# Swaps in a minibinder against a Paenibacillus N-acetyltransferase

The target is an N-acetyltransferase from Paenibacillus.

Target sequence: MFEIRMITPEDTESYWDLRLNALKNNPEAFSANYEDQISRSLDSVRARILTINDHFIMGAFNNEIVIGMIGFVREPDKKLSHKGNIWGTYVLPEFRGQGIGHKLLDKVLLRAKKIEGISQINLGVITFNEAAKKMYESHGFISYGLEKNSMIHNEKYFDEELMAYHF

Starting binder sequence: SETLKSFYLAVKLNPDDQRFVAIVIKAFLELYEKEMGIKGTEKIYDELMSYVRKGNYKKVNEILEKLIKEVEAKQ

Predicted complex (target, then binder):
Amino acid sequence: MFEIRMITPEDTESYWDLRLNALKNNPEAFSANYEDQISRSLDSVRARILTINDHFIMGAFNNEIVIGMIGFVREPDKKLSHKGNIWGTYVLPEFRGQGIGHKLLDKVLLRAKKIEGISQINLGVITFNEAAKKMYESHGFISYGLEKNSMIHNEKYFDEELMAYHF
Amino acid sequence: SETLKSFYLAVKLNPDDQRFVAIVIKAFLELYEKEMGIKGTEKIYDELMSYVRKGNYKKVNEILEKLIKEVEAKQ
């Protein structure tokens, strides 16, 4: 059985293993680059794990090992602060098909709804990732656009579906 | 629990990720306002982000260190 809870600095090593796994195995899904990230010190990574009300990482844990994540960040600029963004959504392949992504997203949405002044959550998903798109749709996210050539990786362009959840 | 020093460390160890730095500086200033019993750090935020965009990380660190010392002196 797995537990859904916030990732804290005490989880740094396990979190980072998951994050590097995601960047290596699904590079088209994330703007961060695996080769740039692999050399980062654990002290630098630990310092990035924030557990504040409007900036956090929700983790799925199997016996204290992080096996899935969804990050949440509020827009820092005053005129944009009614918006939050989801980033870093990933579940280890061997744990997929068990509803972990849905449970992570449920917890993220529950916490985000308690943030004063937040009225929408945005995300992008690579267009061929139909499983993630269907998951977001089933939780109330609605597509509002397509960003063609959102990312380039290995000389290939990838399009991104832009989706939003409105409170 | 997050502190001004933990936010400062986050900026210091990740200075070139301007998006992340903006998020942390905002959180830092919100906590600073709470600790000092004040409002209106928007000018400080704009000044800090000006240095972040110029890549002047030394100045960013100096300002954050000064604000931490102000809170410590009040306590």

All structures and binding effects here are model predictions, so experiments might show something different.

## Leu9Asn + Ala10Ile + Val24Ala

This variant is expected to hurt binding badly relative to the starting design. Originally, binder Ala10 in helix 1 rests against target Ala47, while binder Leu9 and Val24 only graze target Ala47 and Leu50, respectively. After the swaps, no reliable bound arrangement emerges. Isoleucine may be too bulky at position 10, though the three effects cannot be separated here.

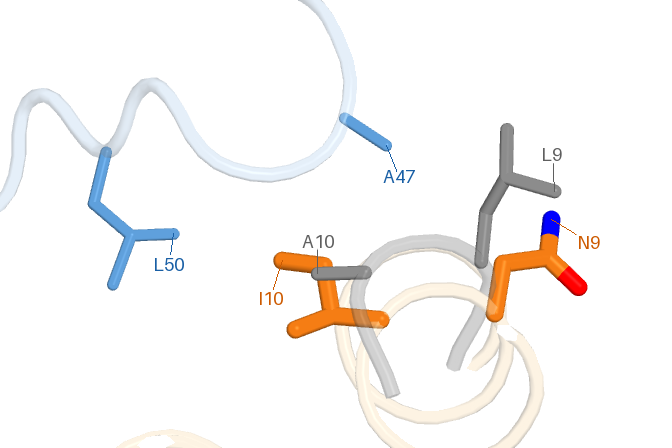
Binder swaps Ala10Ile and Leu9Asn, with old side chains in gray, new ones in orange, and target Ala47 and Leu50 in blue. Dashes in these pictures mark polar contacts in a single prediction; some don't hold up in repeat predictions, and the text doesn't count them.

## Ala10Val

On its own, Ala10Val is expected to hurt severely. Valine adds two methyl groups where the binder meets target Ala47, and the binder again cannot be placed with confidence. The likely reading is that helix 1 lies too close to the target here to admit a branched side chain.

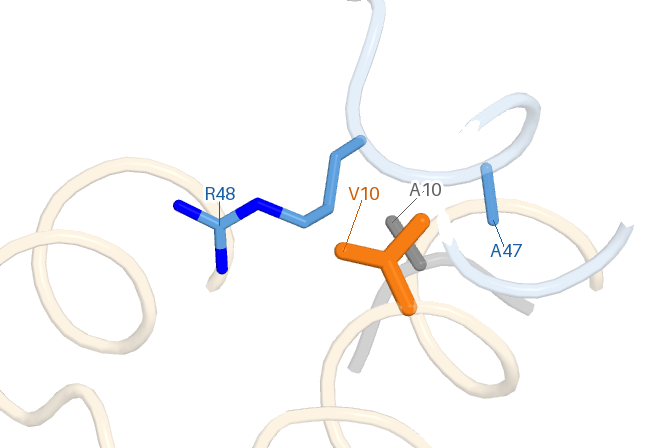
Binder swap Ala10Val with target Ala47 and Arg48.

## Gln18Glu

Gln18Glu is expected to hurt. Neither residue at this helix 2 position holds a lasting contact with the target. Elsewhere, hydrogen bonds disappear between binder Asn14 and the backbone of target Ser44, and between binder Tyr45 and target Asp77. The added charge may act indirectly, but the contacts do not show how.

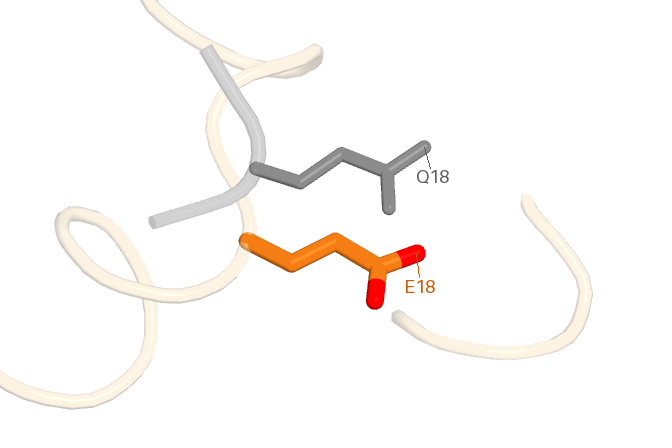
Binder swap Gln18Glu, with no target residue near enough to draw.

## Leu9Asn + Leu13Ile + Asp17Glu

Together these swaps are expected to hurt. Binder position 9 still only brushes target Ala47, and the packing of position 13 shifts from target Asp43 and Ser44 to Ser44 and Ala47. In the binder's loop, the longer Glu17 keeps the salt bridge to target Arg48 and adds one to Arg40, but binder Asn14 loses its bond to the target Ser44 backbone. The extra charge pair apparently fails to offset the other changes.

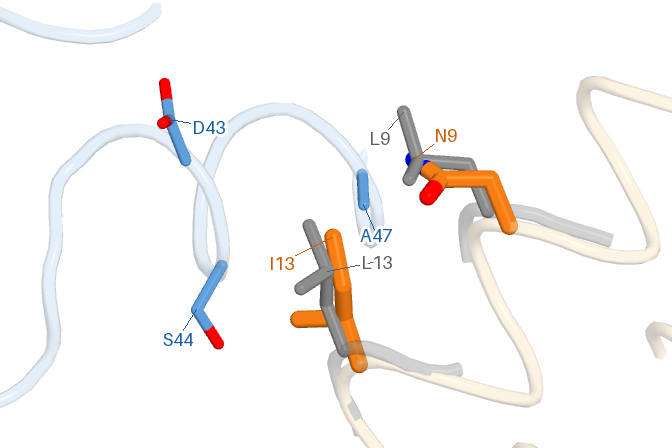
Binder swaps Leu13Ile and Leu9Asn with target Asp43, Ser44 and Ala47.

## Phe20Thr

Threonine in place of Phe20 is expected to hurt binding. The phenyl ring on binder helix 2 lies against target Arg48 and Leu50, whereas threonine scarcely reaches Arg48. Binder Val24 now settles against Leu50, but probably cannot replace the broad nonpolar surface of the ring.

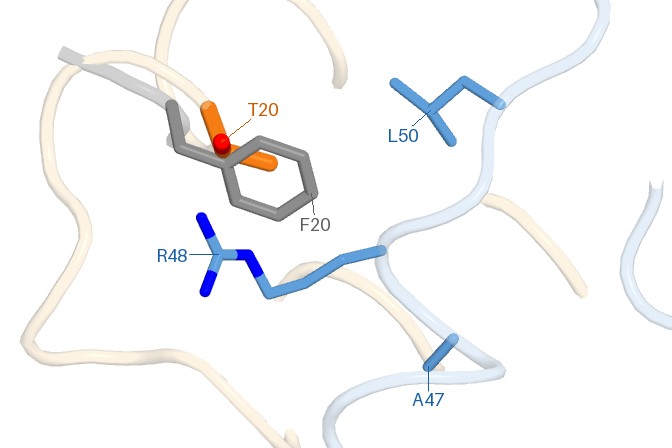
Binder swap Phe20Thr with target Ala47, Arg48 and Leu50.

## Asp17Arg + Phe20Trp + Ile23Pro

This combination is expected to hurt greatly, and it yields no trustworthy complex. Each swap is a plausible cause. Binder Arg17 puts a positive charge where aspartate paired with target Arg48, and Trp20 enlarges a ring already seated on target Arg48 and Leu50. Proline may distort binder helix 2 just where Ile23 met target His55, Val73 and Pro76.

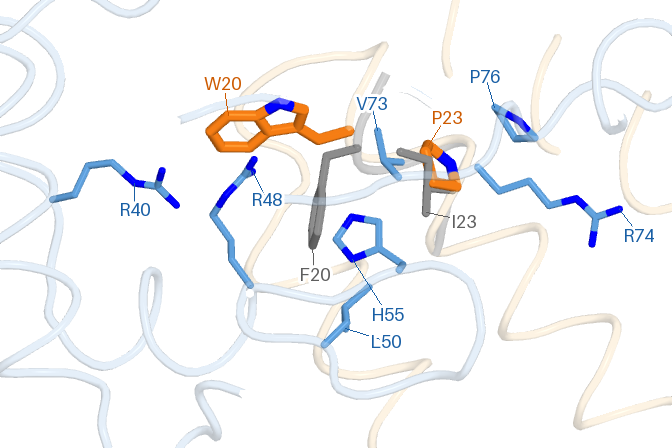
Binder swaps Phe20Trp and Ile23Pro, laid onto the earlier design's pose, with target residues including Arg48, Leu50, His55, Val73 and Pro76.

## Arg19Tyr

Arg19Tyr is expected to help, and it replaces the starting sequence as the best design so far. Arginine on binder helix 2 forms a salt bridge with target Glu75. Tyrosine trades this for a hydrogen bond to the same residue and also lies against target Val73, Glu75 and Pro76. The gain probably comes from covering more of the target while keeping a polar partner for its glutamate.

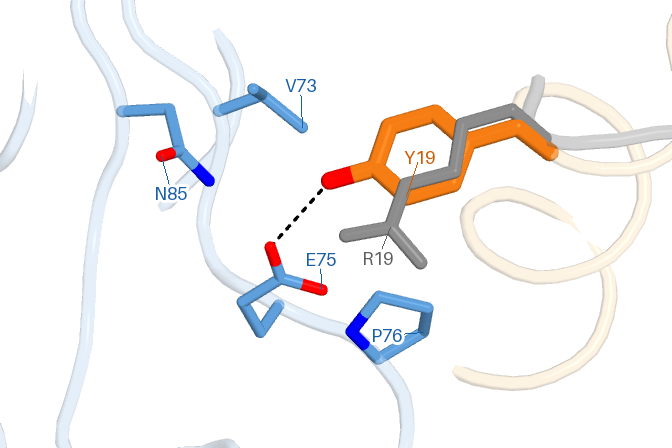
Binder swap Arg19Tyr with target Val73, Glu75, Pro76 and Asn85.

## Phe20Glu

Made in the Tyr19 design, Phe20Glu is expected to hurt sharply. Glutamate still lies along target Arg48 and forms a salt bridge with it, but gives up target Leu50. Binder Asp17 loses its own bridge to Arg48, and binder Leu13 loses its packing with target Asp43 and its backbone hydrogen bond to Ser44. The new acid seems merely to displace an existing charge pair, at the cost of hydrophobic contact.

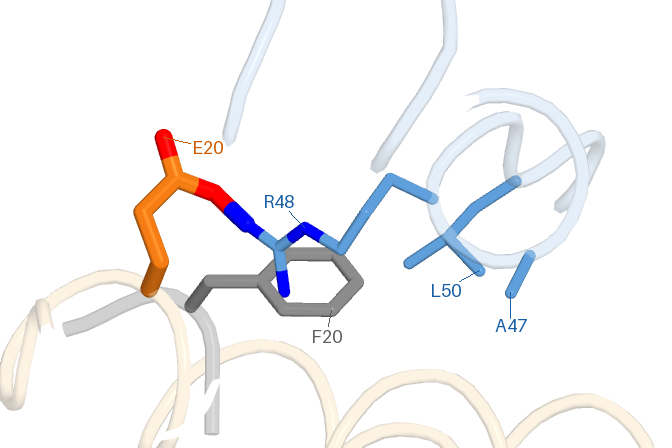
Binder swap Phe20Glu with target Ala47, Arg48 and Leu50.

## Phe7Gln + Leu13Phe + Ile23Leu

These swaps are expected to hurt by a wide margin. Binder Phe7 in helix 1 covers target Leu50 and Ile52, which glutamine hardly reaches. Binder Phe13 drops the contact with target Asp43, and Leu23 exchanges target His55 for Arg74. Some contacts form elsewhere, but the bond from binder Tyr45 to target Asp77 goes. Uncovering the nonpolar Leu50 and Ile52 is a reasonable suspect, although no swap is isolated.

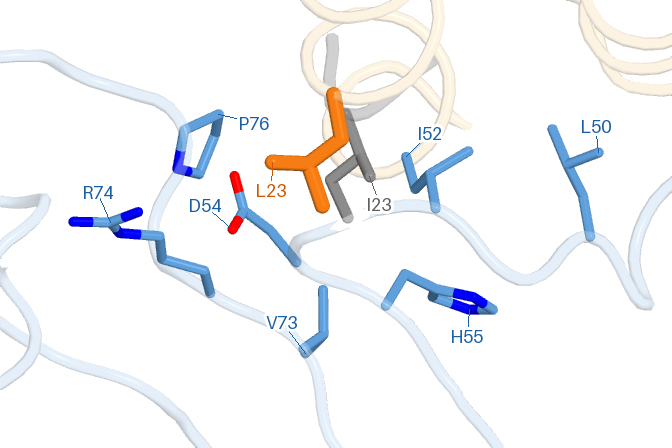
Binder swap Ile23Leu with target residues including His55, Val73, Arg74 and Pro76.

## Leu13Ser

Shrinking Leu13 to serine is expected to hurt. In the best design so far, this helix 1 leucine sits against target Asp43, Ser44 and Ala47 and makes a backbone hydrogen bond to Ser44. Serine only skims Ser44 and Ala47. Binder Ala10 also loses target Ala47, and binder Asn14 gives up its hydrogen bonds to target Ser44 while gaining one to Arg48. Leucine's bulk may therefore help seat its neighbours.

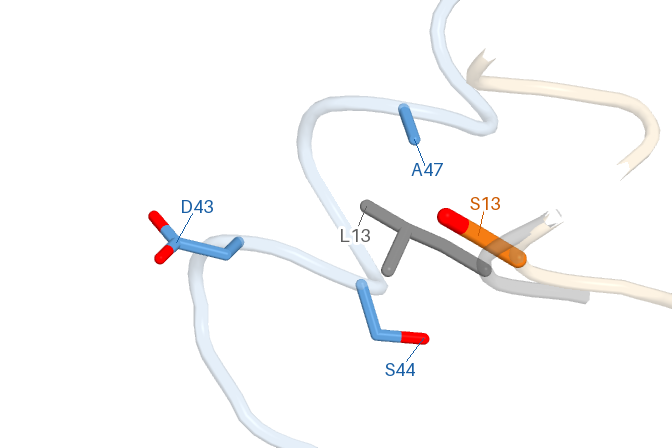
Binder swap Leu13Ser with target Asp43, Ser44 and Ala47.

## Ser6Arg + Ile23Val + Ile38Val

This variant is expected to help, so all three swaps join Tyr19 in the best design so far. Binder Ser6 in helix 1 has no stable partner, whereas the long arginine donates hydrogen bonds to the backbone of target Ile49 and Leu50. Binder Val23 retains isoleucine's contacts with target His55, Val73 and Pro76, and neighbouring Val24 gains packing against target Leu50. Binder loop position 38 makes no lasting contact either way. The arginine bonds are an attractive explanation, but the credit belongs to the set.

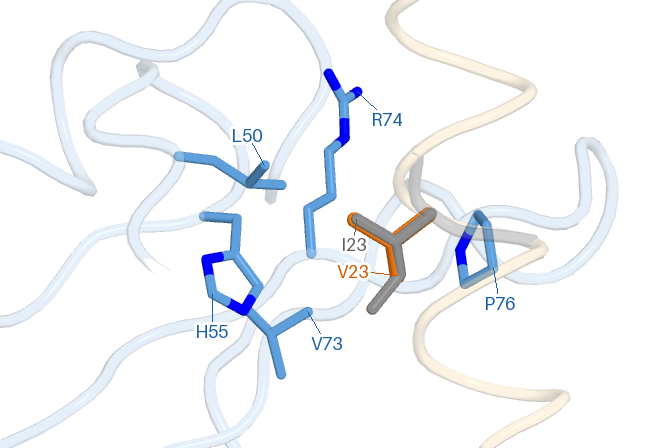
Binder swap Ile23Val with target Leu50, His55, Val73, Arg74 and Pro76.

## Glu30Lys + Ile44Thr + Asn61Tyr

These swaps are expected to leave binding about the same, and they are not kept. Binder Glu30 in helix 2 sits near the similarly charged target Asp54. Lysine turns that into a salt bridge but approaches the positive target Arg74, so attraction and repulsion may cancel. Binder positions 44 and 61, in helices 3 and 4, have no persistent target contact before or after, while binder Glu42 comes to rest against target Lys78.

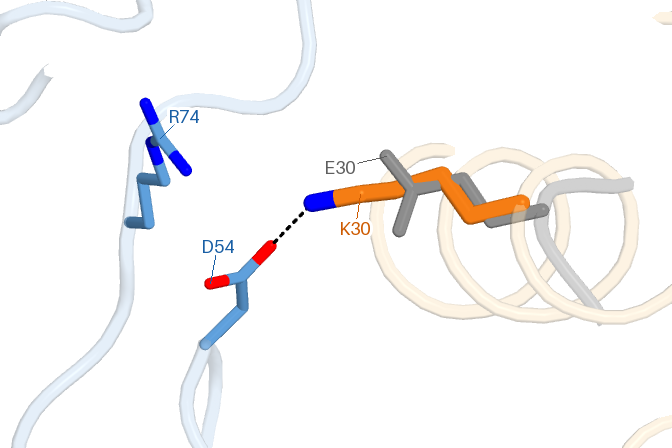
Binder swap Glu30Lys with target Asp54 and Arg74.

## Arg6Lys + Asp17Asn + Val23Ser

This set is expected to hurt heavily. Binder Lys6 loses arginine's bonds to the target backbone, and neutral Asn17 cannot keep the salt bridge with target Arg48. Binder Ser23 leaves target His55, Val73 and Pro76 for Asp54, bonding to its backbone, and binder Lys26 likewise moves from Pro76 to Asp54. The new polar contacts appear to be poor substitutes, though the loss cannot be assigned to one swap.

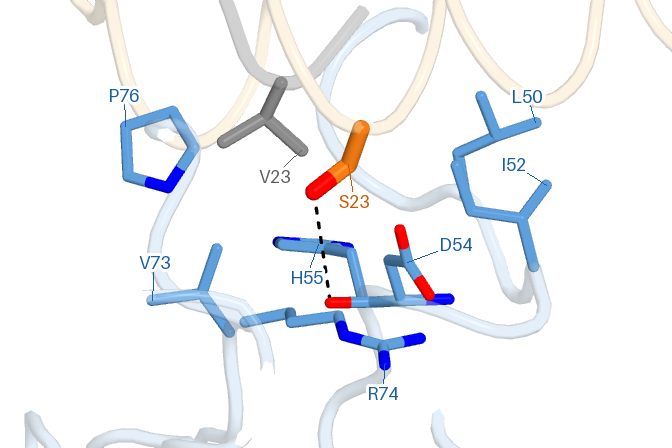
Binder swap Val23Ser with target residues including Asp54, His55, Val73 and Pro76.

## Arg6Lys + Ala10Ser + Tyr19Ile

The three swaps are expected to hurt binding a great deal. Binder Lys6 again finds no steady partner, while Ser10 forms a hydrogen bond to the backbone of target Ala47. Binder Ile19 only grazes target Val73, losing tyrosine's hold on Glu75 and Pro76. Binder Val23 and Lys26 also lose target Val73 and Pro76, respectively, which suggests that helix 2 is less well seated in this combination.

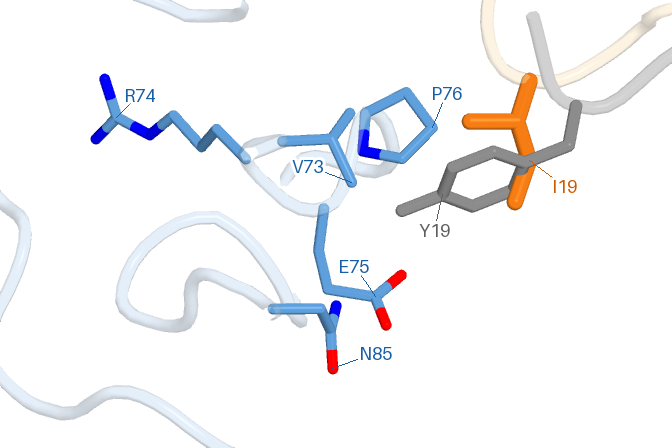
Binder swap Tyr19Ile with target Val73, Arg74, Glu75, Pro76 and Asn85.

## Phe7Tyr

Phe7Tyr is expected to hurt severely. The ring still lies on target Leu50 and Ile52, and binder Tyr19 gains a hydrogen bond to target Asn85, but binder Arg6 loses its bond to the Leu50 backbone. A hydroxyl may be costly to bury beside this nonpolar patch, though the contact changes hardly explain so large an effect.

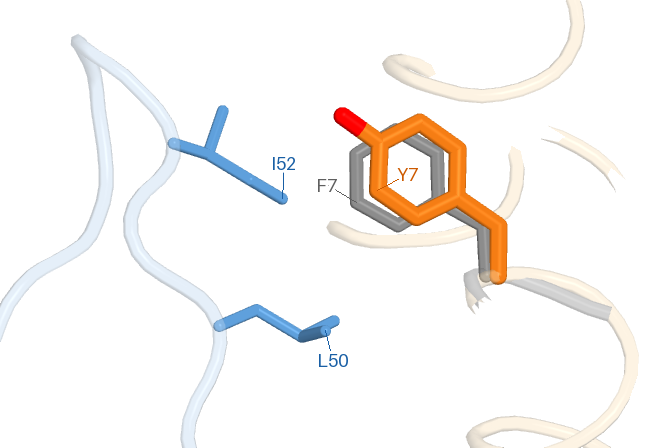
Binder swap Phe7Tyr with target Leu50 and Ile52.

## The resulting design

The best design overall carries Ser6Arg + Arg19Tyr + Ile23Val + Ile38Val. Together these are expected to help binding greatly relative to the start, and the interface is predicted with confidence.

Final binder sequence: SETLKRFYLAVKLNPDDQYFVAVVIKAFLELYEKEMGVKGTEKIYDELMSYVRKGNYKKVNEILEKLIKEVEAKQ

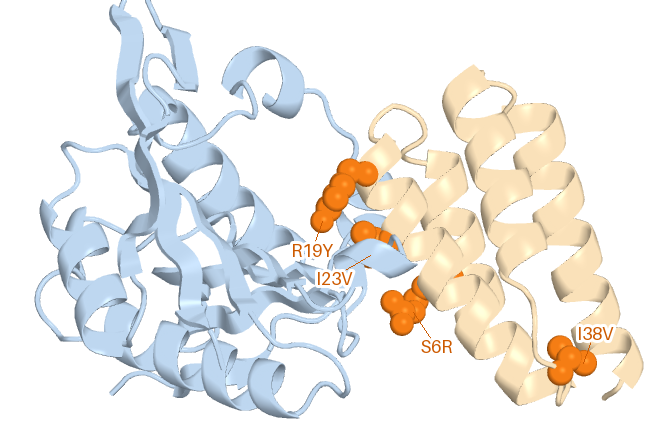
The whole final complex, with the target in pale blue, the binder in pale orange, and side chains that differ from the start as orange spheres.

## What this target wants from a binder

The predictions favor an interface carried by binder helices 1 and 2 and the loop between them. In helix 1, they favor phenylalanine at position 7 over target Leu50 and Ile52, a small alanine at 10 against target Ala47, and leucine at 13 against target Asp43 and Ser44. Arginine at 6 reaches the target backbone where serine and lysine do not, although it is only ever changed alongside other residues. In the loop, binder Asn14 bonds to target Arg40 and Ser44, and an acid at 17 pairs with target Arg48.

In helix 2, the predictions favor tyrosine at 19 for both packing and hydrogen bonding around target Glu75, phenylalanine at 20 against target Arg48, Leu50 and His55, and valine or isoleucine at 23 against target His55, Val73 and Pro76. From helix 3, binder Tyr45 adds a hydrogen bond to target Asp77.

Single swaps argue against valine at binder position 10, tyrosine at 7, serine at 13, glutamate at 18, and small polar or acidic residues at 20. A new salt bridge is no assurance of better predicted binding, since none of the variants that gain one improves on the design it comes from.